# A nanobody against chromosome replication initiation inhibitor protein

Target sequence: MRAGFKKINTFLMVVETGSFEEAAKRLYITPSAVSLRLSSLENEVGEKLILRRRPCVPTAKGEIFYQYALALREVKLQLDNAFNSKAADDK

Starting nanobody (VHH): EVQLVESGGGVVQPGRSLRLSCAASGFTISDYSMHWVRQAPGKGLEWIGNILPFDITKYNPSLKSLVTISRDDSTNTLYLQMNSLRAEDTAIYYCARESRYSRGTGSWYYSYWGKGTLVTVSS

Backbone model:
């Protein structure tokens, strides 16, 4: 899989909020940009990950992807803190 | 059917250690984010921490030095090790599997809960 953390983080925000609009707001991008990132991610993974409805919910494959994406986000946060920041209370 | 069953609670003296177990069935525990949460008498839920795929752990900062979360994939069991127990650690302890379903309202991520196990820290 070639997807960058930006697309994975966008997916996480959509799942966590259930809304393309709310995810866009939190990411400071447009809803169409959220949709493009998600479609690009799904193409790279080769699976549909989100059912586009109200609320947005993951597919069965999206559920598995979500769990591993949470782990990836946490590792990236730890990496960032080890090299880019002295943030207190990170753990 | 997804089930979570906590055990190992009981009465324990202050300063002692205790390990709680959460037996999982109906799913592979290593594929999911698993949480420990507690509720003291008359209080709300307090998140203790979680364990993610690849055994990555995260803890409530106020409890970090006192607790350790682990799991055994061969027995499909989640553990909470608690050290230096205090009276304020008296609570019902729950394990939970993080929900994949978001309800579109900034929803909670705990979709499956155990029955809880009571820990009483009494001098």
């Amino acid at each position: 899989m070639r997807a960058g953390f930006k697309k994975i983080n966008t997916f996480l925000m959509v799942v966590e909020t259930g809304s393309f609009e709310e995810a866009a707001k939190r990411l400071y991008i447009t809803p169409s940009a959220v949709s493009l990132r998600l479609s690009s991610l799904e193409n790279e993974v080769g699976e549909k990950l989100i059912l586009r409805r109200r609320p947005c919910v993951p597919t069965a494959k999206g559920e598995i992807f979500y769990q591993y994406a949470l782990a990836l986000r946490e590792v990236k946060l730890q990496l960032d803190n080890a090299f880019n920041s002295k943030a207190a209370d990170d753990k | 059917e997804v089930q979570l069953v906590e055990s190992g609670g009981g009465v324990v003296q202050p300063g002692r250690s205790l390990r709680l177990s959460c037996a999982a069935s109906g799913f592979t525990i290593s594929d999911y984010s698993m949480h420990w949460v507690r509720q003291a008498p008359g209080k709300g839920l307090e998140w203790i921490g979680n364990i993610l795929p690849f055994d990555i752990t995260k803890y409530n900062p106020s409890l970090k030095s006192l607790v350790t979360i682990s799991r055994d994939d061969s027995t499909n069991t989640l553990y909470l090790q608690m050290n230096s127990l205090r009276a304020e650690d008296t609570a019902i302890y729950y394990c939970a599997r993080e929900s994949r379903y978001s309800r579109g309202t900034g929803s909670w991520y705990y979709s499956y809960w155990g029955k809880g196990t009571l820990v009483t820290v009494s001098s």

The target is chromosome replication initiation inhibitor protein, possibly a single domain of it. The site is mostly helical, taking in target residues from E63 to V75, a patch around M13 to T17 and R26, and the loop residues V57 and P58. All structures and binding outcomes here are predicted, not measured. Numbering runs sequentially along each chain and follows no antibody scheme. Every substitution is made in the binder and judged against the working design, the best variant up to that step.

## The binder's CDR loops

The first step is S30D in CDR1. The starting design has no reliable pose, so the serine's contacts are unknown. The substitution leaves a weaker predicted binder. The variant cannot be placed confidently either, and no contact explains the result.

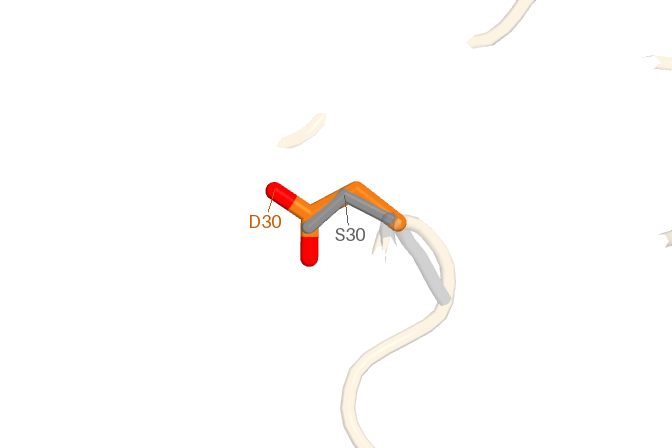
S30D, with the old binder laid onto the new pose and no target residue near enough to draw; close-ups show the old side chain gray, the new one orange and target residues blue. Throughout, dashed lines are the polar contacts of just the one model drawn; the description keeps to bonds found in a majority of the models.

K58L replaces a CDR2 lysine whose partners are likewise unknown. The predicted outcome is a decline in binding. The pose remains uncertain, so the cause is open, and K58 stays.

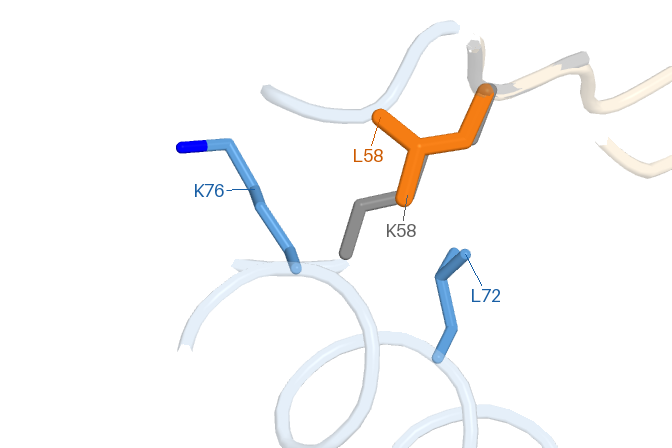
K58L, with the old binder laid onto the new pose, beside target L72 and K76.

R100Y puts an aromatic ring in place of a CDR3 arginine, again with no assignable contacts. Predicted affinity increases, and Y100 joins the working design. The binder now has a defined pose, with the tyrosine against target V15, P58 and Y66. This largely nonpolar patch probably suits a ring better than a charged side chain.

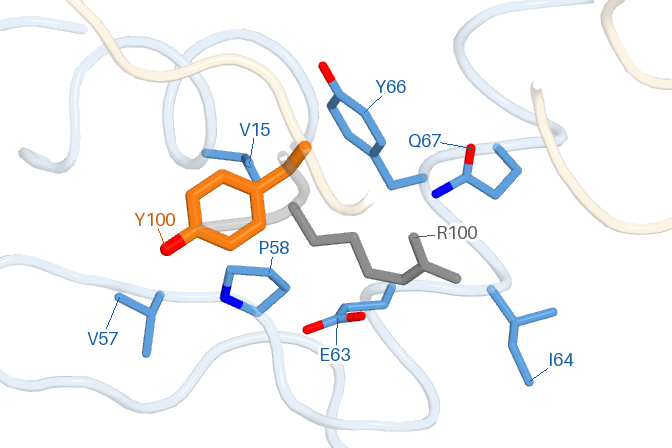
R100Y among target residues including V15, P58 and Y66.

Y100M exchanges that ring, which rests on target V15, P58 and Y66, for a flexible chain. The variant is predicted to underperform the working design. Methionine reaches target P58 and Y66 but not V15, and backbone hydrogen bonds from binder S99 to target Q67 and binder R103 to target E16 disappear. The ring may both fill the patch and steady the loop.

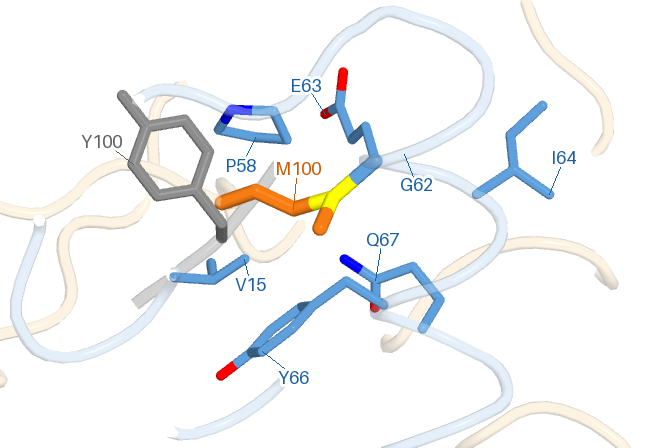
Y100M with target V15, P58, Y66 and Q67.

## Along the target helix from E63 to A71

D31W alters a CDR1 aspartate that lies against target Y68 and hydrogen-bonds to it. The result is a weaker binder in the prediction. Tryptophan meets target I64 instead, and that nonpolar contact apparently does not repay the loss at Y68.

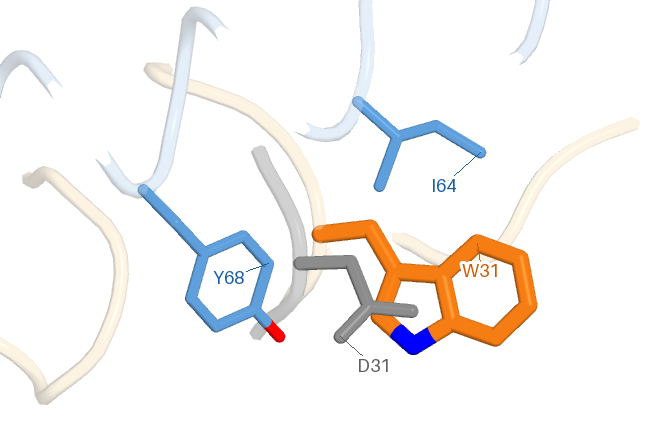
D31W with target I64 and Y68.

Binder S99 hydrogen-bonds to target E63 and, through its backbone, to target Q67. With S99V, the computed outcome is a steep decline in binding, and the pose becomes unreliable. Valine has no hydroxyl to offer the glutamate, and its branching may also crowd the loop.

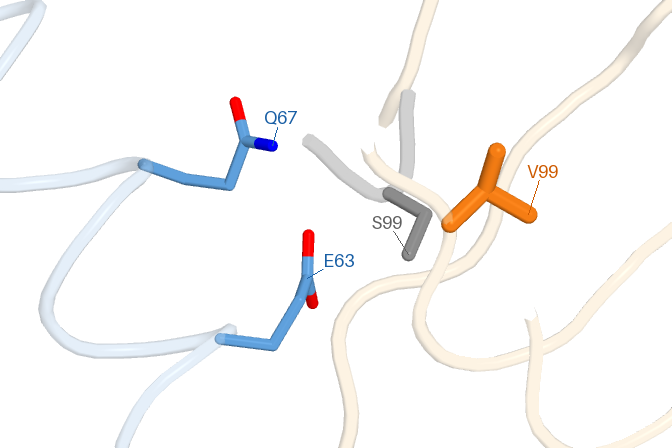
S99V with target E63 and Q67.

F54V shrinks a CDR2 side chain that sits against target Y68 and A71. Predicted affinity decreases sharply, leaving no trustworthy pose to inspect. Valine is probably too short to cover the helix surface that the phenyl ring spans.

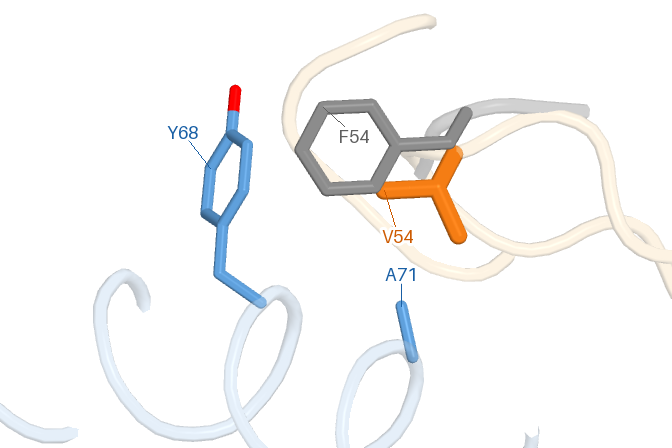
F54V, with the variant laid onto the earlier pose, beside target Y68 and A71.

Y100T tries a small polar residue where tyrosine touches target V15, P58 and Y66. The variant is expected to bind less well than the working design. Threonine keeps target P58 and Y66 and hydrogen-bonds to E63, but misses V15, while binder E98 and S99 lose their backbone bonds to target Q67. As with methionine, removing the ring seems to unsettle the neighbouring backbone.

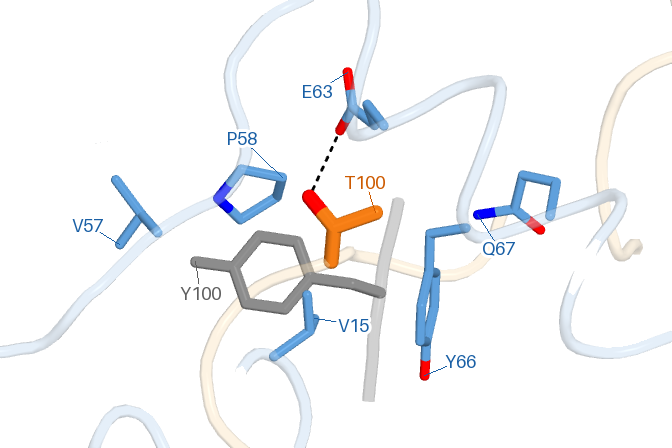
Y100T with target V15, P58, E63, Y66 and Q67.

## The middle of CDR3 and the flank of CDR2

G104V adds a side chain at a CDR3 position that has no lasting contact with the target. It yields a far stronger predicted binder and is carried forward. Valine settles against target T17. Elsewhere, binder Y32 gains target E63 and I64, and binder R97 forms a salt bridge with E63, while binder P53 and I56 lose target A71 and V75 respectively. Valine plausibly helps both by burying surface and by restraining a loop that glycine leaves flexible.

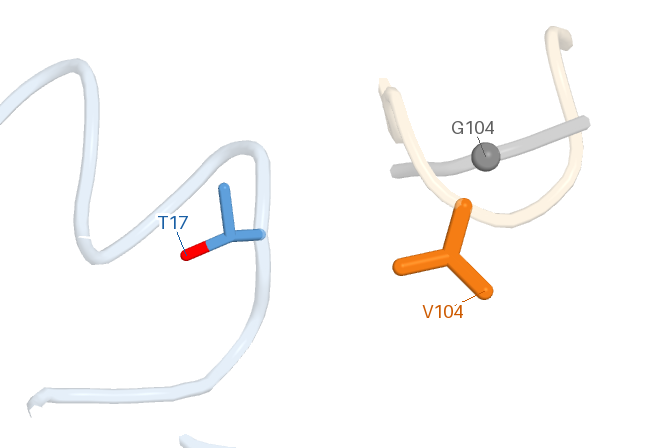
G104V with target T17.

The next substitution is I56P, at a CDR2 residue touching target A71. The modelled outcome is a large decline in binding. Proline makes no persistent contact, the pose shifts, and binder Y32 parts from target E63. Its constrained backbone may distort the loop, compounding the loss of the isoleucine.

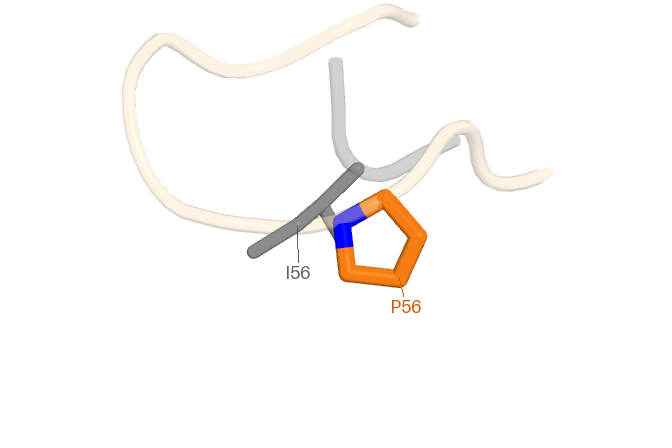
I56P, with the old binder laid onto the new pose and no target residue within drawing distance.

Y101W enlarges a residue whose backbone hydrogen-bonds to target Y66. Predicted affinity falls far below that of the working design, and the binder can no longer be placed with confidence. A backbone contact does not by itself explain this, though the larger indole may not fit the loop's bound shape.

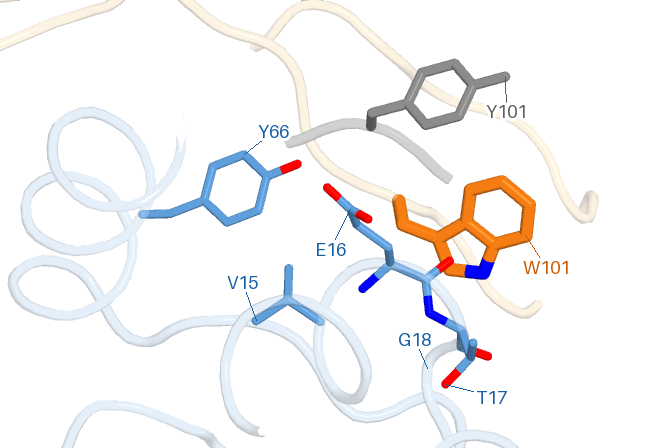
Y101W, with the variant laid onto the earlier pose, near target V15 to G18 and Y66.

## Around target Y66, Q67 and Y68

E98A trims a CDR3 glutamate whose backbone hydrogen-bonds to target Q67. The variant is predicted to outbind the working design and takes its place. The backbone bond persists, and binder W108 now leans on target L70. Removing the glutamate may make room for that contact, or relieve repulsion near target E63.

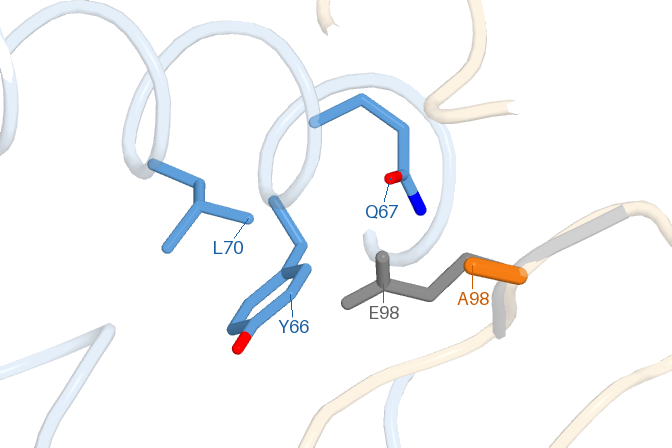
E98A with target Y66, Q67 and L70.

S33R lengthens a CDR1 residue that bonds to target Q67 through both side chain and backbone. It leaves a much weaker predicted binder. Arginine keeps the backbone bond, touches target L70 and forms a salt bridge with target E74, while binder D31 and W108 gain target I64 and Y66 respectively. However, the side-chain bond to Q67 goes, binder L52 loses target L70 and A71, and binder I56 also loses A71. The long side chain probably wedges CDR2 away from the helix.

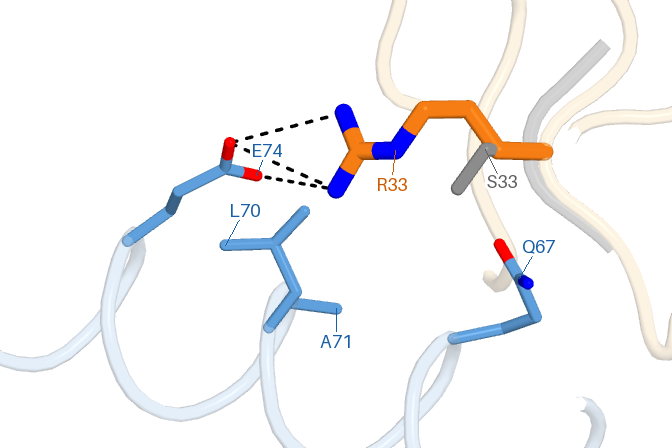
S33R with target Q67, L70, A71 and E74.

Y100F removes only the hydroxyl from the ring lying on target V15, P58 and Y66. The predicted outcome is essentially no change in binding, and Y100 is retained. Phenylalanine touches the same residues. Set beside methionine and threonine, this suggests that the ring matters and the hydroxyl is dispensable.

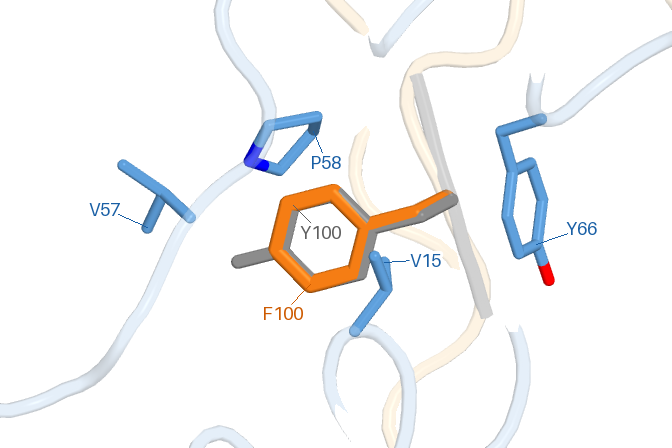
Y100F with target V15, V57, P58 and Y66.

P53L replaces a CDR2 proline that, in the current working design, contacts target Q67, Y68 and A71. Computed affinity decreases. Leucine keeps Q67 and Y68, but neither it nor binder L52 reaches A71, and binder D31 no longer nestles against Y68. The compact, rigid proline likely helps the loop sit close to the helix.

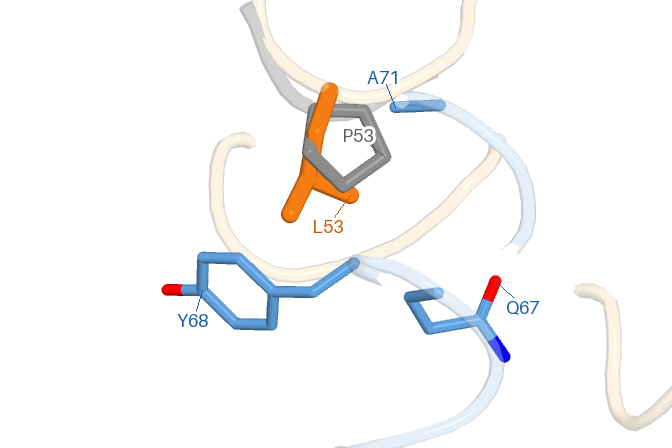
P53L with target Q67, Y68 and A71.

D31E extends by a methylene the aspartate that touches and hydrogen-bonds to target Y68. The variant is predicted to roughly match the working design, which keeps D31. Glutamate only grazes target I64, Q67 and Y68, while binder K58 gains contact with target E74. That gain may offset the looser fit, and glutamate, unlike tryptophan, preserves the charge.

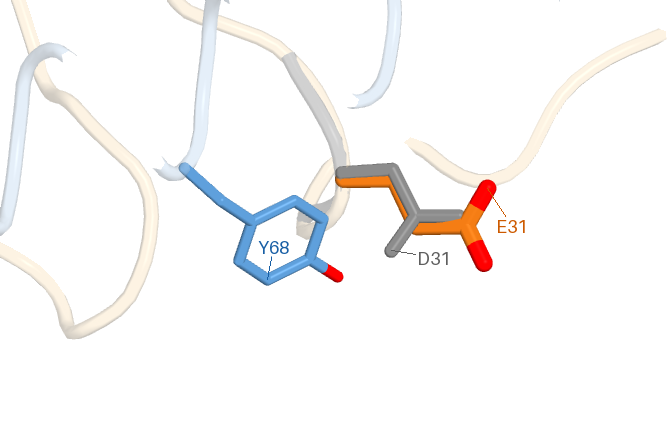
D31E with target Y68.

## The target's acidic residues E16 and E63

R103L replaces an arginine that contacts target M13 and E16, holding E16 by a salt bridge and a backbone-to-backbone hydrogen bond, and that lies near target R26 and R73. The result is an about equally good predicted binder, so R103 stays. Leucine keeps the backbone bond and still rests against E16. Losing the salt bridge may be balanced by ending repulsion from the target's arginines.

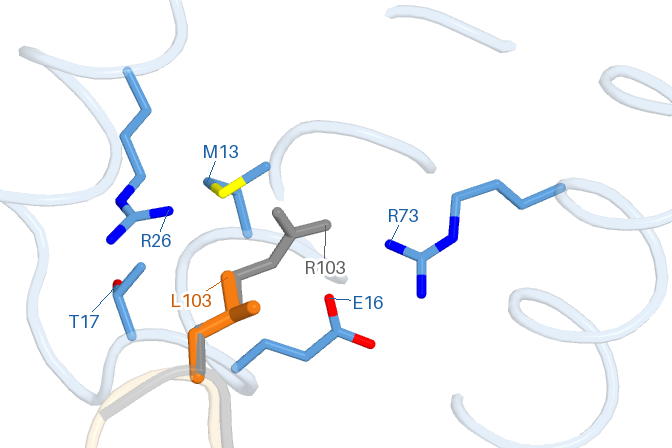
R103L with target M13, E16, T17, R26 and R73.

R97F replaces the arginine that forms a salt bridge with target E63. The predicted outcome is a severe decline in binding. Phenylalanine finds no steady partner on the target, and binder S33 loses a hydrogen bond to target Q67. This charge pair seems to support the surrounding interface as well.

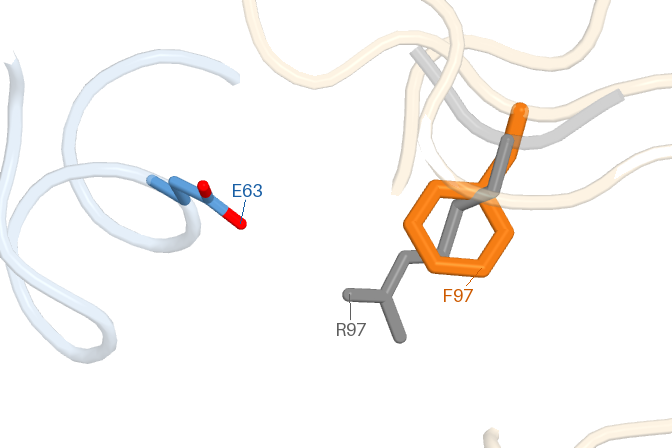
R97F with target E63.

## The interface as a whole

The best design in the series is E98A/R100Y/G104V. It ranks far above the start in predicted binding, and its interface is modelled with confidence.

Final sequence: EVQLVESGGGVVQPGRSLRLSCAASGFTISDYSMHWVRQAPGKGLEWIGNILPFDITKYNPSLKSLVTISRDDSTNTLYLQMNSLRAEDTAIYYCARASYYSRVTGSWYYSYWGKGTLVTVSS

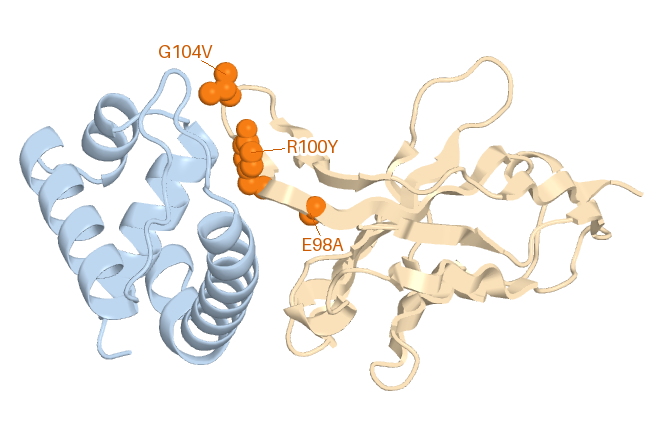
The final complex, with the target pale blue, the binder pale orange and the E98A/R100Y/G104V side chains as orange spheres.

In CDR3, the predictions favor tyrosine or phenylalanine at binder position 100 to cover target V15, P58 and Y66, valine over glycine at 104 beside target T17, and alanine over glutamate at 98. At the polar centre they favor binder R97 and S99 facing target E63, and S33 facing target Q67, which also bonds to the binder's backbone. In CDR2 they favor the close nonpolar fit of P53, F54 and I56 around target A71. Binder position 31 accepts either acidic residue, and 103 either arginine or leucine.

The predictions disfavor the bulkier replacements tried at binder positions 33, 53, 99 and 101, tryptophan at 31, proline at 56, and loss of the ring at 54 or 100. S30D and K58L also rank lower, though only in a background with an uncertain pose. Salt bridges are best judged individually: the one from binder R97 appears important, the one from R103 replaceable, and the one gained through S33R not worth the accompanying loss of CDR2 packing.